# A two-helix minibinder against a MerR family regulator

The starting design is a 71-residue minibinder that lays two helices across a largely helical face of its target, a MerR family transcriptional regulator from Pseudomonadota.

Target sequence: MYIGELAKRSGASARAIRLYESLGLLGQVQRQGSYRVYRDESVALVQMIRQALALGLRLAELAPVLNGDGEPDWDRLAALLAQKRASLRQEIARLERLDQELICIEAEIRACTDLQQRSPACEPVRSRHQQKDASVLETP

Starting design: QSSISELIEEKKEMERAFEELENFARKMSKSGGKSKEDFYAILAAFFQELSYIINRIKEKEEEIKEEEEEN

A model of the two together, with the target as the first chain:
């Protein structure tokens, strides 16, 4: 098929398809005269590349997995996924620490709010960006 | 259940999905693999299923960002 039909069937622009070809992601593309001729398997390949990019993978990360000639490299796919899992685990750990900090801050705000019924100088710090009164939050 | 706690659970689901595909890929490497079309189709289907998790993650991240900006 020609690039127009590939773009229609895959949902990618012709410019994107040419970019993928220039990076070696589509394997060897045959020609008929001056026109590029793409195989039917190229539709699934372009669709896969588009969905990988939508998930935040970079074209440079995908190139080793496709082995330049379009041959599947299952070991390199596994290595890419292991790398993504490691990054995701670090982000989860960061979020778990943040969540614990917010739990602690919420507890401090509740304690300060309870004291406001008796001490008007106690205000939640985050509701006042410009002024911070260093008041005693706990009184005997 | 905080918005951060919900985001954590969605990211853990994503990590489990990556683990399943990683394990599948290692099995395919040992067994001689599948055709190019099967490889592309399997990845496309996997990435499509991940899109639901990614969309929920994006929604939670936007909710958290909006909460910070409203302060």
């Amino acid at each position: 098929m020609y690039i127009g039909e590939l773009a229609k069937r895959s949902g990618a622009s012709a410019r994107a398809i040419r970019l993928y070809e220039s990076l070696g992601l589509l394997g060897q593309v045959q020609r008929q005269g001056s026109y590029r001729v793409y195989r039917d398997e190229s539709v699934a390949l372009v669709q896969m590349i588009r969905q990988a990019l939508a998930l935040g993978l970079r074209l440079a990360e995908l190139a080793p997995v496709l082995n330049g000639d379009g041959e599947p490299d299952w070991d390199r796919l596994a290595a890419l996924l292991a790398q993504k899992r490691a990054s995701l685990r670090q982000e989860i750990a960061r979020l778990e620490r943040l969540d614990q900090e917010l739990i602690c801050i919420e507890a401090e705000i509740r304690a300060c709010t309870d004291l406001q019924q008796r001490s008007p100088a106690c205000e939640p710090v985050r509701s006042r960006h410009q002024q911070k009164d260093a008041s005693v939050l706990e009184t005997p | 259940q905080s918005s951060i706690s919900e985001l954590i659970e969605e990211k853990k689901e994503m990590e489990r999905a990556f683990e399943e595909l990683e394990n599948f890929a290692r099995k395919m490497s040992k067994s001689g693999g599948k055709s190019k079309e099967d490889f592309y189709a399997i990845l496309a289907a996997f990435f499509q299923e991940l899109s639901y998790i990614i969309n929920r993650i994006k929604e939670k991240e936007e909710e958290i960002k909006e909460e910070e900006e409203e302060n």

Binder helix 1 follows the target from Trp74 to Asp99, setting nonpolar side chains against a stripe of leucines and forming salt bridges with the target's Arg85, Arg89 and Glu96. Helix 2 runs back over a neighbouring patch around target Met48 and Leu55. All structures and effects on binding here come from prediction, not laboratory measurement. Each round makes replacements in the template, meaning the best design so far.

## Round 1: Glu6Gln

Binder Glu6, on helix 1, has no lasting contact with the target. With glutamine there, the model finds binding about as likely, and the template stays. The amide finds no partner either, which suggests this charge matters little to the interface.

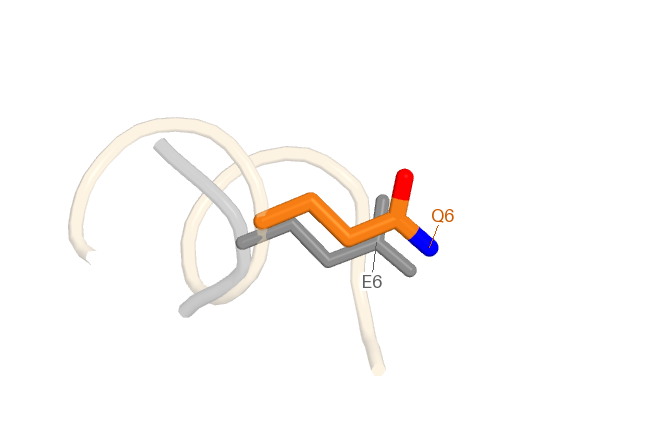
Glu6Gln, with the old side chain gray and the new one orange; target residues, blue in the close-ups, are too distant to appear here. Only one of the repeated predictions is pictured each time, with dashes for its possible hydrogen bonds; the text follows the consensus of the predictions, so the two can differ.

## Round 2: Met14Glu

Met14 on binder helix 1 rests against target Leu88. Glutamate leaves the predicted chance of binding essentially unchanged and is not kept. It still meets Leu88, presumably because its methylene groups supply enough nonpolar surface.

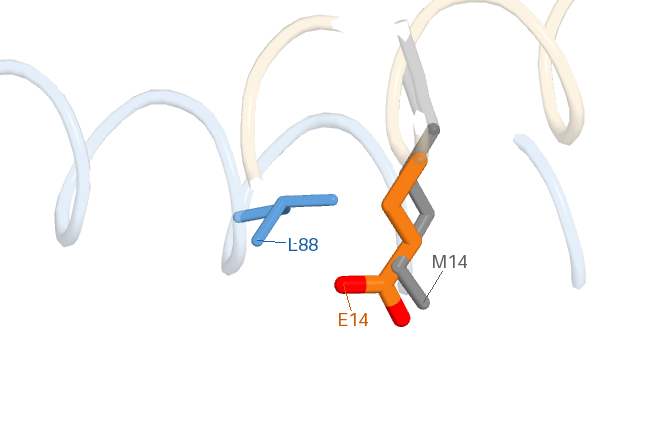
Met14Glu beside target Leu88.

## Round 3: Ala25Leu/Lys30Arg/Gln48Lys

On binder helix 1, Ala25 touches target Leu77 and Ala78, while Lys30 has no regular partner. Gln48 on helix 2 makes a backbone hydrogen bond with target Gln51. The triple replacement is more likely to bind, by the model, and becomes the template.

Leu25 keeps alanine's contacts and also reaches target Trp74. Arg30 stays free, and Lys48 only grazes Gln51. Elsewhere, binder Glu22 gains a hydrogen bond to the backbone of target Ala82, while binder Glu15 and Glu19 lose their salt bridges to target Arg85. Better filling beside the tryptophan is a plausible cause, but this round cannot separate the three replacements.

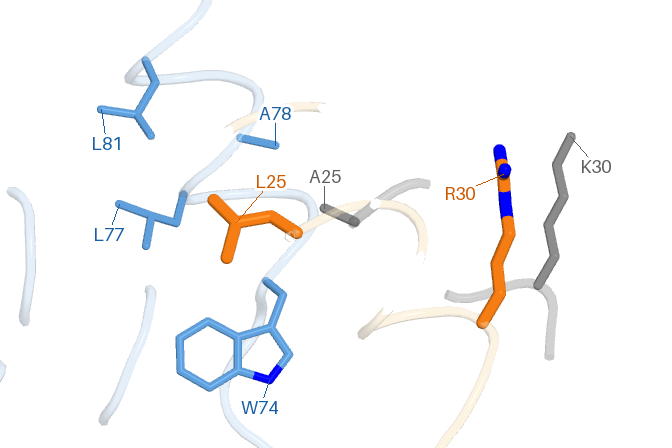
Ala25Leu and Lys30Arg, shown with target Trp74, Leu77, Ala78 and Leu81.

## Round 4: Glu15Met

Glu15 on binder helix 1 lies against target Arg85 and Arg89, forming a salt bridge with the latter. The model rates the methionine version less likely to bind, so it is dropped. Methionine touches both arginines as well as target Leu88 and Ile92, but cannot pair with a charge, and binder Ser2 loses its hydrogen bond to target Asp99. The added nonpolar contact apparently does not repay the lost polar interactions.

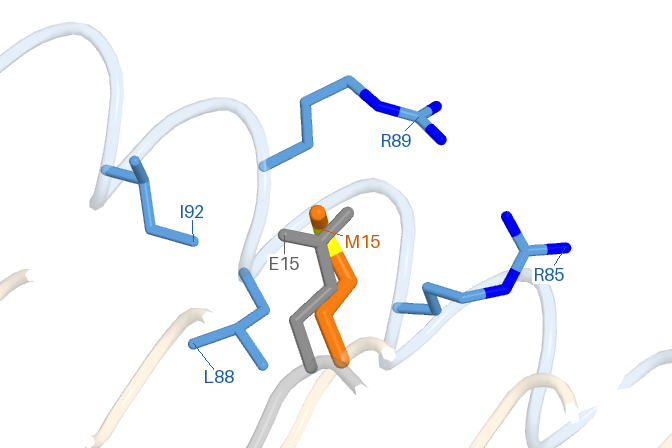
Glu15Met among target Arg85, Leu88, Arg89 and Ile92.

## Round 5: Ser2Ala/Lys11Gly/Phe47Thr

Ser2, in the binder's opening loop, hydrogen-bonds to target Asp99. Lys11 on helix 1 lies along target Leu88, Ile92 and Leu95 and pairs with Glu91. Phe47 on helix 2 sits among target Met48, Gln51, Ala52, Leu55 and Leu57. Together the replacements make binding less likely in the model, and none is retained.

The binder settles differently: Ala2 lets go, Gly11 barely reaches the target, and Thr47 keeps only Leu57. Lost packing on both helices probably contributes, as may glycine's poor helix propensity, but the blame cannot be apportioned.

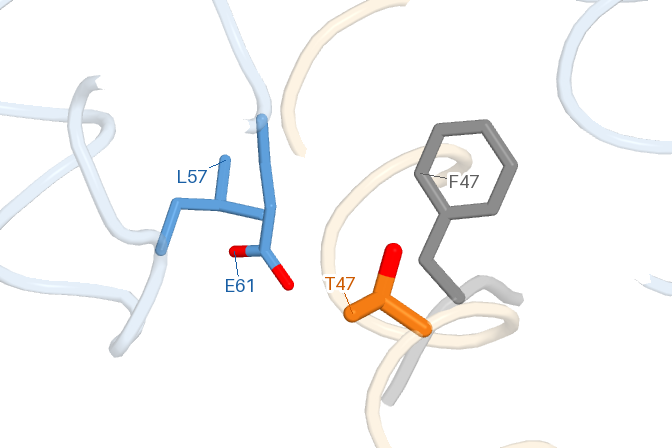
Phe47Thr with target Leu57 and Glu61, the old binder superimposed on the new pose.

## Round 6: Leu25Met/Ala44Val/Leu50Ala

Binder Leu25 contacts target Trp74, Leu77 and Ala78. On helix 2, binder Ala44 meets target Met48, and binder Leu50 meets target Leu55. This combination is predicted less likely to bind and is set aside.

Met25 adds target Leu81, Val44 adds target Gln47, and Ala50 still touches Leu55, so the contacts at these sites do not explain the decline. Binder Phe47 does lose target Leu57, though no single replacement can be held responsible.

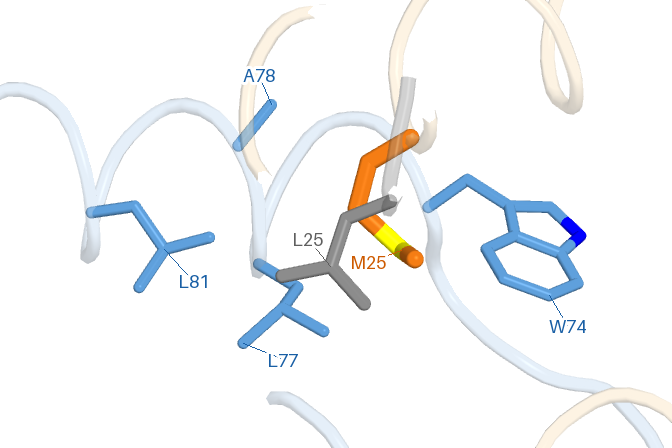
Leu25Met against target Trp74, Leu77, Ala78 and Leu81.

## Round 7: Leu50Glu

Here binder Leu50, the neighbour of target Leu55, changes alone. By the model, the result is far less likely to bind, and leucine stays. Glu50 leaves Leu55 for a salt bridge with target Lys84, and the binder moves, losing the hydrogen bonds from its Ser2 and Ser29 to target Asp99 and Asp75. A charge seems to suit this nonpolar site poorly, even when it finds a partner nearby.

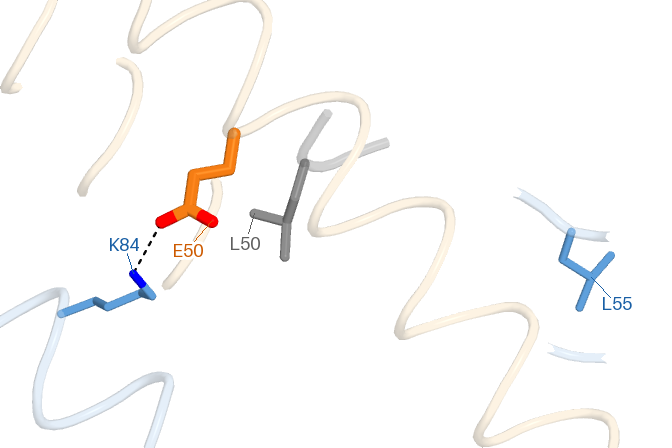
Leu50Glu with target Leu55 and Lys84.

## Round 8: Phe39Gln

Phe39 on binder helix 2 touches target Val65, Pro72, Trp74 and Leu77 in the starting design, but has no persistent contact in the template. Glutamine makes the design more likely to bind, by the model, and is carried forward. Gln39 hydrogen-bonds to target Trp74. The likely gain is a specific polar interaction in place of an aromatic ring that is doing little.

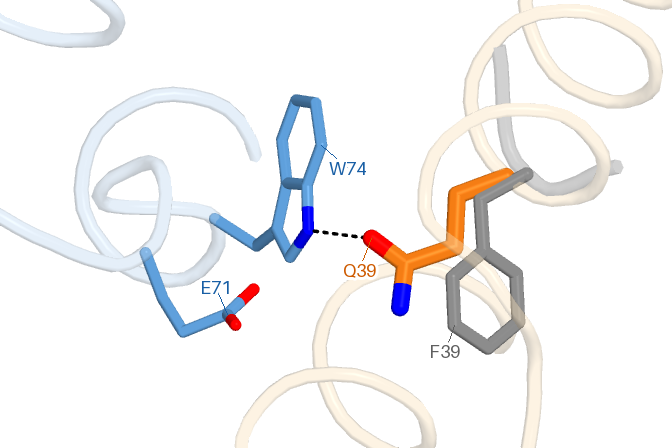
Phe39Gln near target Glu71 and Trp74.

## Round 9: Ile8Val

Ile8 on binder helix 1 leans on target Leu95 and Glu96. Shortening it to valine leaves binding about as likely in the prediction, and the template is unchanged. Valine holds the same partners, so isoleucine's extra carbon appears dispensable.

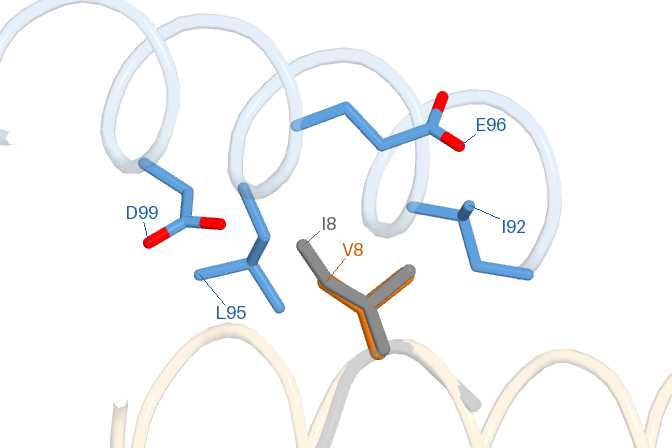
Ile8Val with target Ile92, Leu95, Glu96 and Asp99.

## Round 10: Phe47Ile

The ring of binder Phe47 spans target Met48, Gln51, Ala52, Leu55 and Leu57. Binding becomes less likely with isoleucine, according to the model, so phenylalanine remains. Ile47 reaches only Gln51 and Leu55. Being hydrophobic seems insufficient here, probably because a shorter, branched side chain cannot cover what the ring covers.

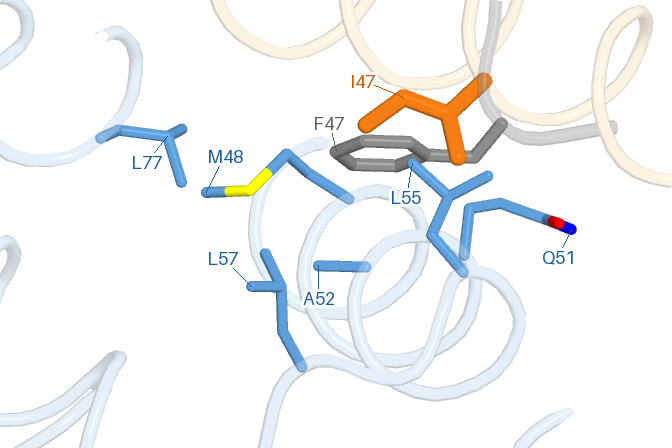
Phe47Ile amid target Met48, Gln51, Ala52, Leu55, Leu57 and Leu77.

## Round 11: Ile4Thr/Glu22Met/Tyr40Leu

On binder helix 1, Ile4 touches target Asp99, while Glu22 lies against target Leu81, hydrogen-bonds to the Ala82 backbone and pairs with Arg85. Tyr40 on helix 2 covers target Ala44, Leu45, Met48 and Trp74. The model judges this variant far less likely to bind, and it is discarded.

Thr4 still meets Asp99. Met22 keeps its neighbours without the polar bonds, and Leu40 merely brushes target Glu41 and Ala44. Binder Gln39 also loses its bond to Trp74. The losses at 22 and 40 are both plausible causes, and this round cannot distinguish them.

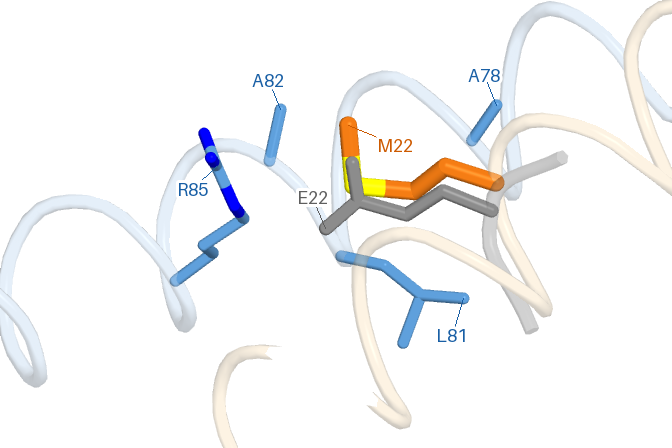
Glu22Met beside target Ala78, Leu81, Ala82 and Arg85.

## Round 12: Ser5Gln

Ser5, early in binder helix 1, is only just in reach of target Asp99. The glutamine version is about as likely to bind, by the model, and is not adopted. Gln5 does hydrogen-bond to Asp99, but at the end of the interface, competition from water may leave that bond worth little.

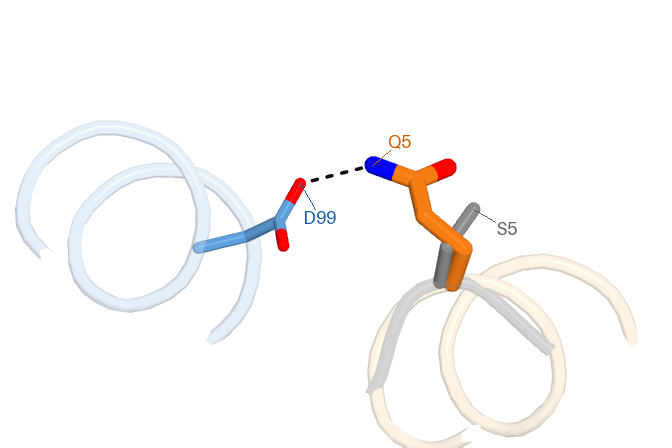
Ser5Gln next to target Asp99.

## Round 13: Ser51Leu

Ser51 on binder helix 2 skims target Ala54 and Leu55. Leucine lowers the predicted likelihood of binding, so serine stays. Leu51 makes fuller contact with Leu55, but binder Glu22 loses its bond to target Ala82, and binder Tyr40 loses target Trp74. The added bulk may disturb the fit elsewhere.

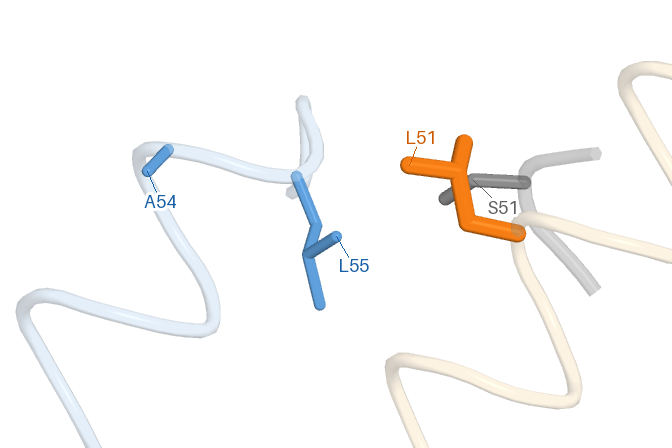
Ser51Leu facing target Ala54 and Leu55.

## Round 14: Leu25Arg

Binder Leu25 nestles against target Trp74, Leu77 and Ala78. Arginine makes no clear difference to the modelled chance of binding, and the template keeps leucine. Arg25 retains Trp74 and Ala78 and forms a salt bridge with target Asp75, while the binder repositions and its Ile8 loses target Leu95 and Glu96. Arginine's long stem probably stands in for leucine, with gains and losses roughly cancelling.

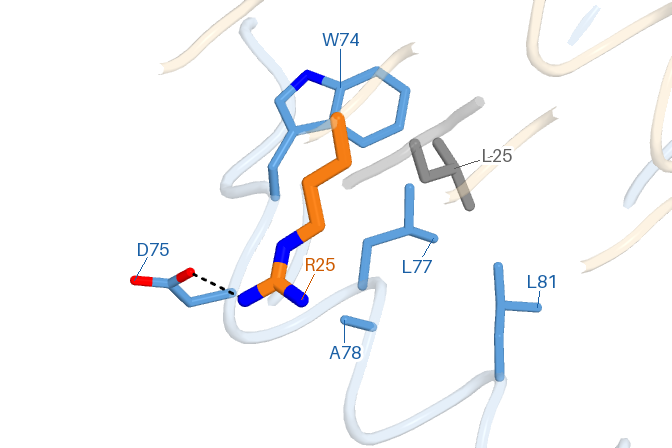
Leu25Arg with target Trp74, Asp75, Leu77, Ala78 and Leu81.

## Round 15: Tyr40Arg

Binder Tyr40 lies across target Ala44, Leu45, Met48 and Trp74. With arginine, the design is predicted less likely to bind and goes no further. Arg40 finds no stable partner, and the bond from binder Gln39 to Trp74 disappears. As with leucine at this position, losing the ring accompanies losing that bond, so tyrosine may both cover the nonpolar patch and steady its neighbour.

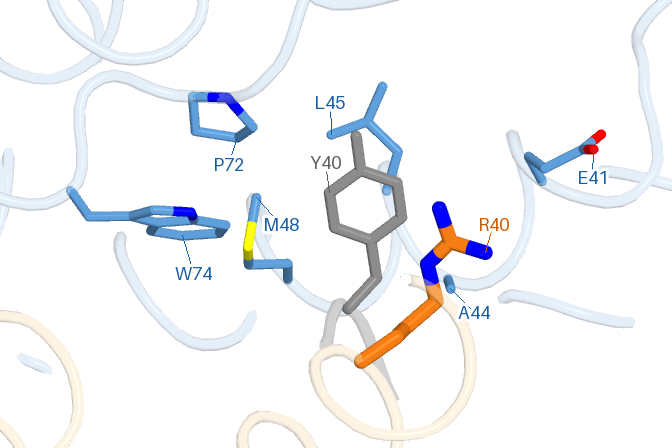
Tyr40Arg with target Glu41, Ala44, Leu45, Met48, Pro72 and Trp74.

## Round 16: Leu25Ala

Binder Leu25, in contact with target Trp74, Leu77 and Ala78, returns to the original alanine while Arg30 and Lys48 remain. The model finds the reversion less likely to bind, and leucine is retained. Ala25 keeps Leu77 and Ala78 but falls short of Trp74. This isolates a contribution from Leu25, and since arginine also reaches Trp74 and does about as well, reach seems to be what matters.

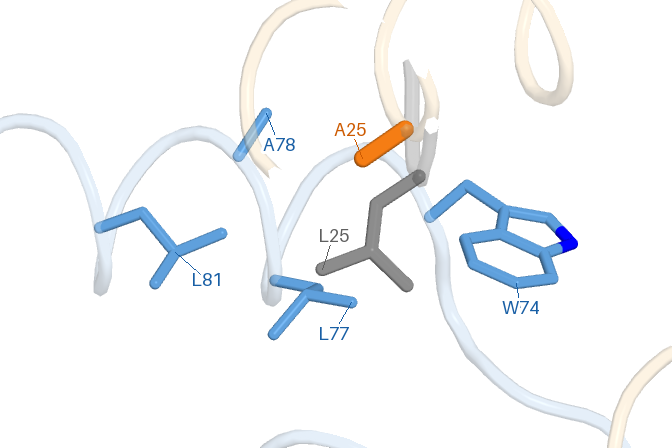
Leu25Ala opposite target Trp74, Leu77, Ala78 and Leu81.

## Round 17: Gln39Gly

Binder Gln39 holds a hydrogen bond to target Trp74. Glycine makes binding less likely, by the model, and the template stands. Gly39 has no consistent contact, and it may also loosen helix 2. Both phenylalanine and glycine lack the bond and trail glutamine, which supports a role for it.

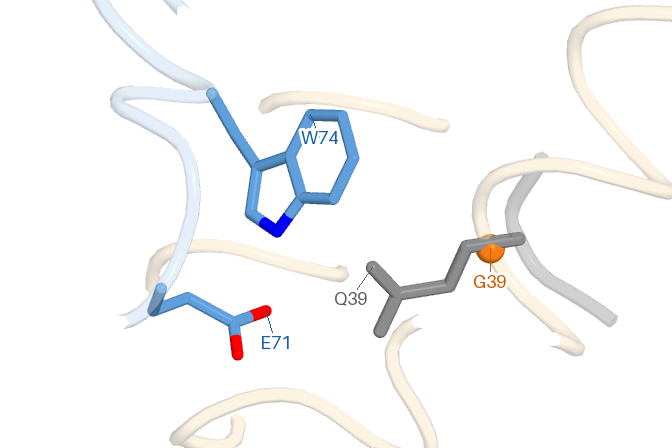
Gln39Gly near target Glu71 and Trp74.

## The final design

The best design is the template from round 8, carrying Ala25Leu/Lys30Arg/Phe39Gln/Gln48Lys. By the model it is more likely to bind than the starting design, and its interface is predicted with confidence.

Final design: QSSISELIEEKKEMERAFEELENFLRKMSRSGGKSKEDQYAILAAFFKELSYIINRIKEKEEEIKEEEEEN

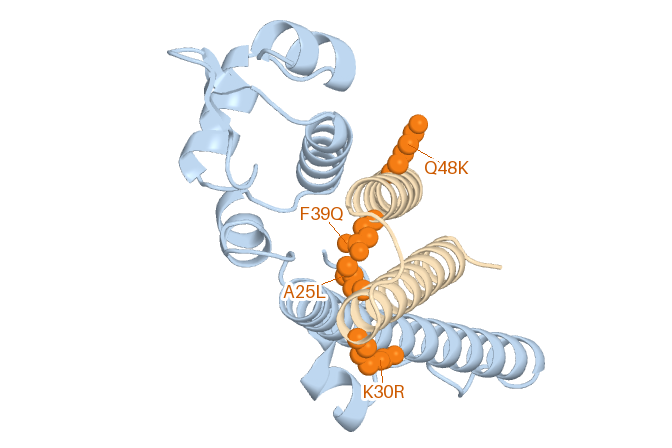
The final complex, with the target pale blue, the binder pale orange and the side chains that differ from the start as orange spheres.

## What this target wants from a binder

The predictions favor a binder that surrounds target Trp74, with a long side chain at 25 (leucine, or about equally arginine), a hydrogen-bonding glutamine at 39 and tyrosine at 40. Over the nonpolar patch around target Met48 and Leu55, they prefer aromatic rings at binder 40 and 47, leucine at 50 and a small residue at 51. Along helix 1 they favor glutamate at 15 facing target Arg89, and probably at 22 facing Arg85, although position 22 is never changed alone. The same caution applies to binder Lys11, and no separate benefit is established for Arg30 or Lys48.

Binder positions 5, 6, 8 and 14 tolerate the replacements tried. The predictions disfavor alanine at 25, glycine at 39, removing either aromatic ring, an acid at 50 and added bulk at 51. A new salt bridge or nonpolar contact does not by itself improve predicted binding, so each should be weighed against what the rest of the interface gives up.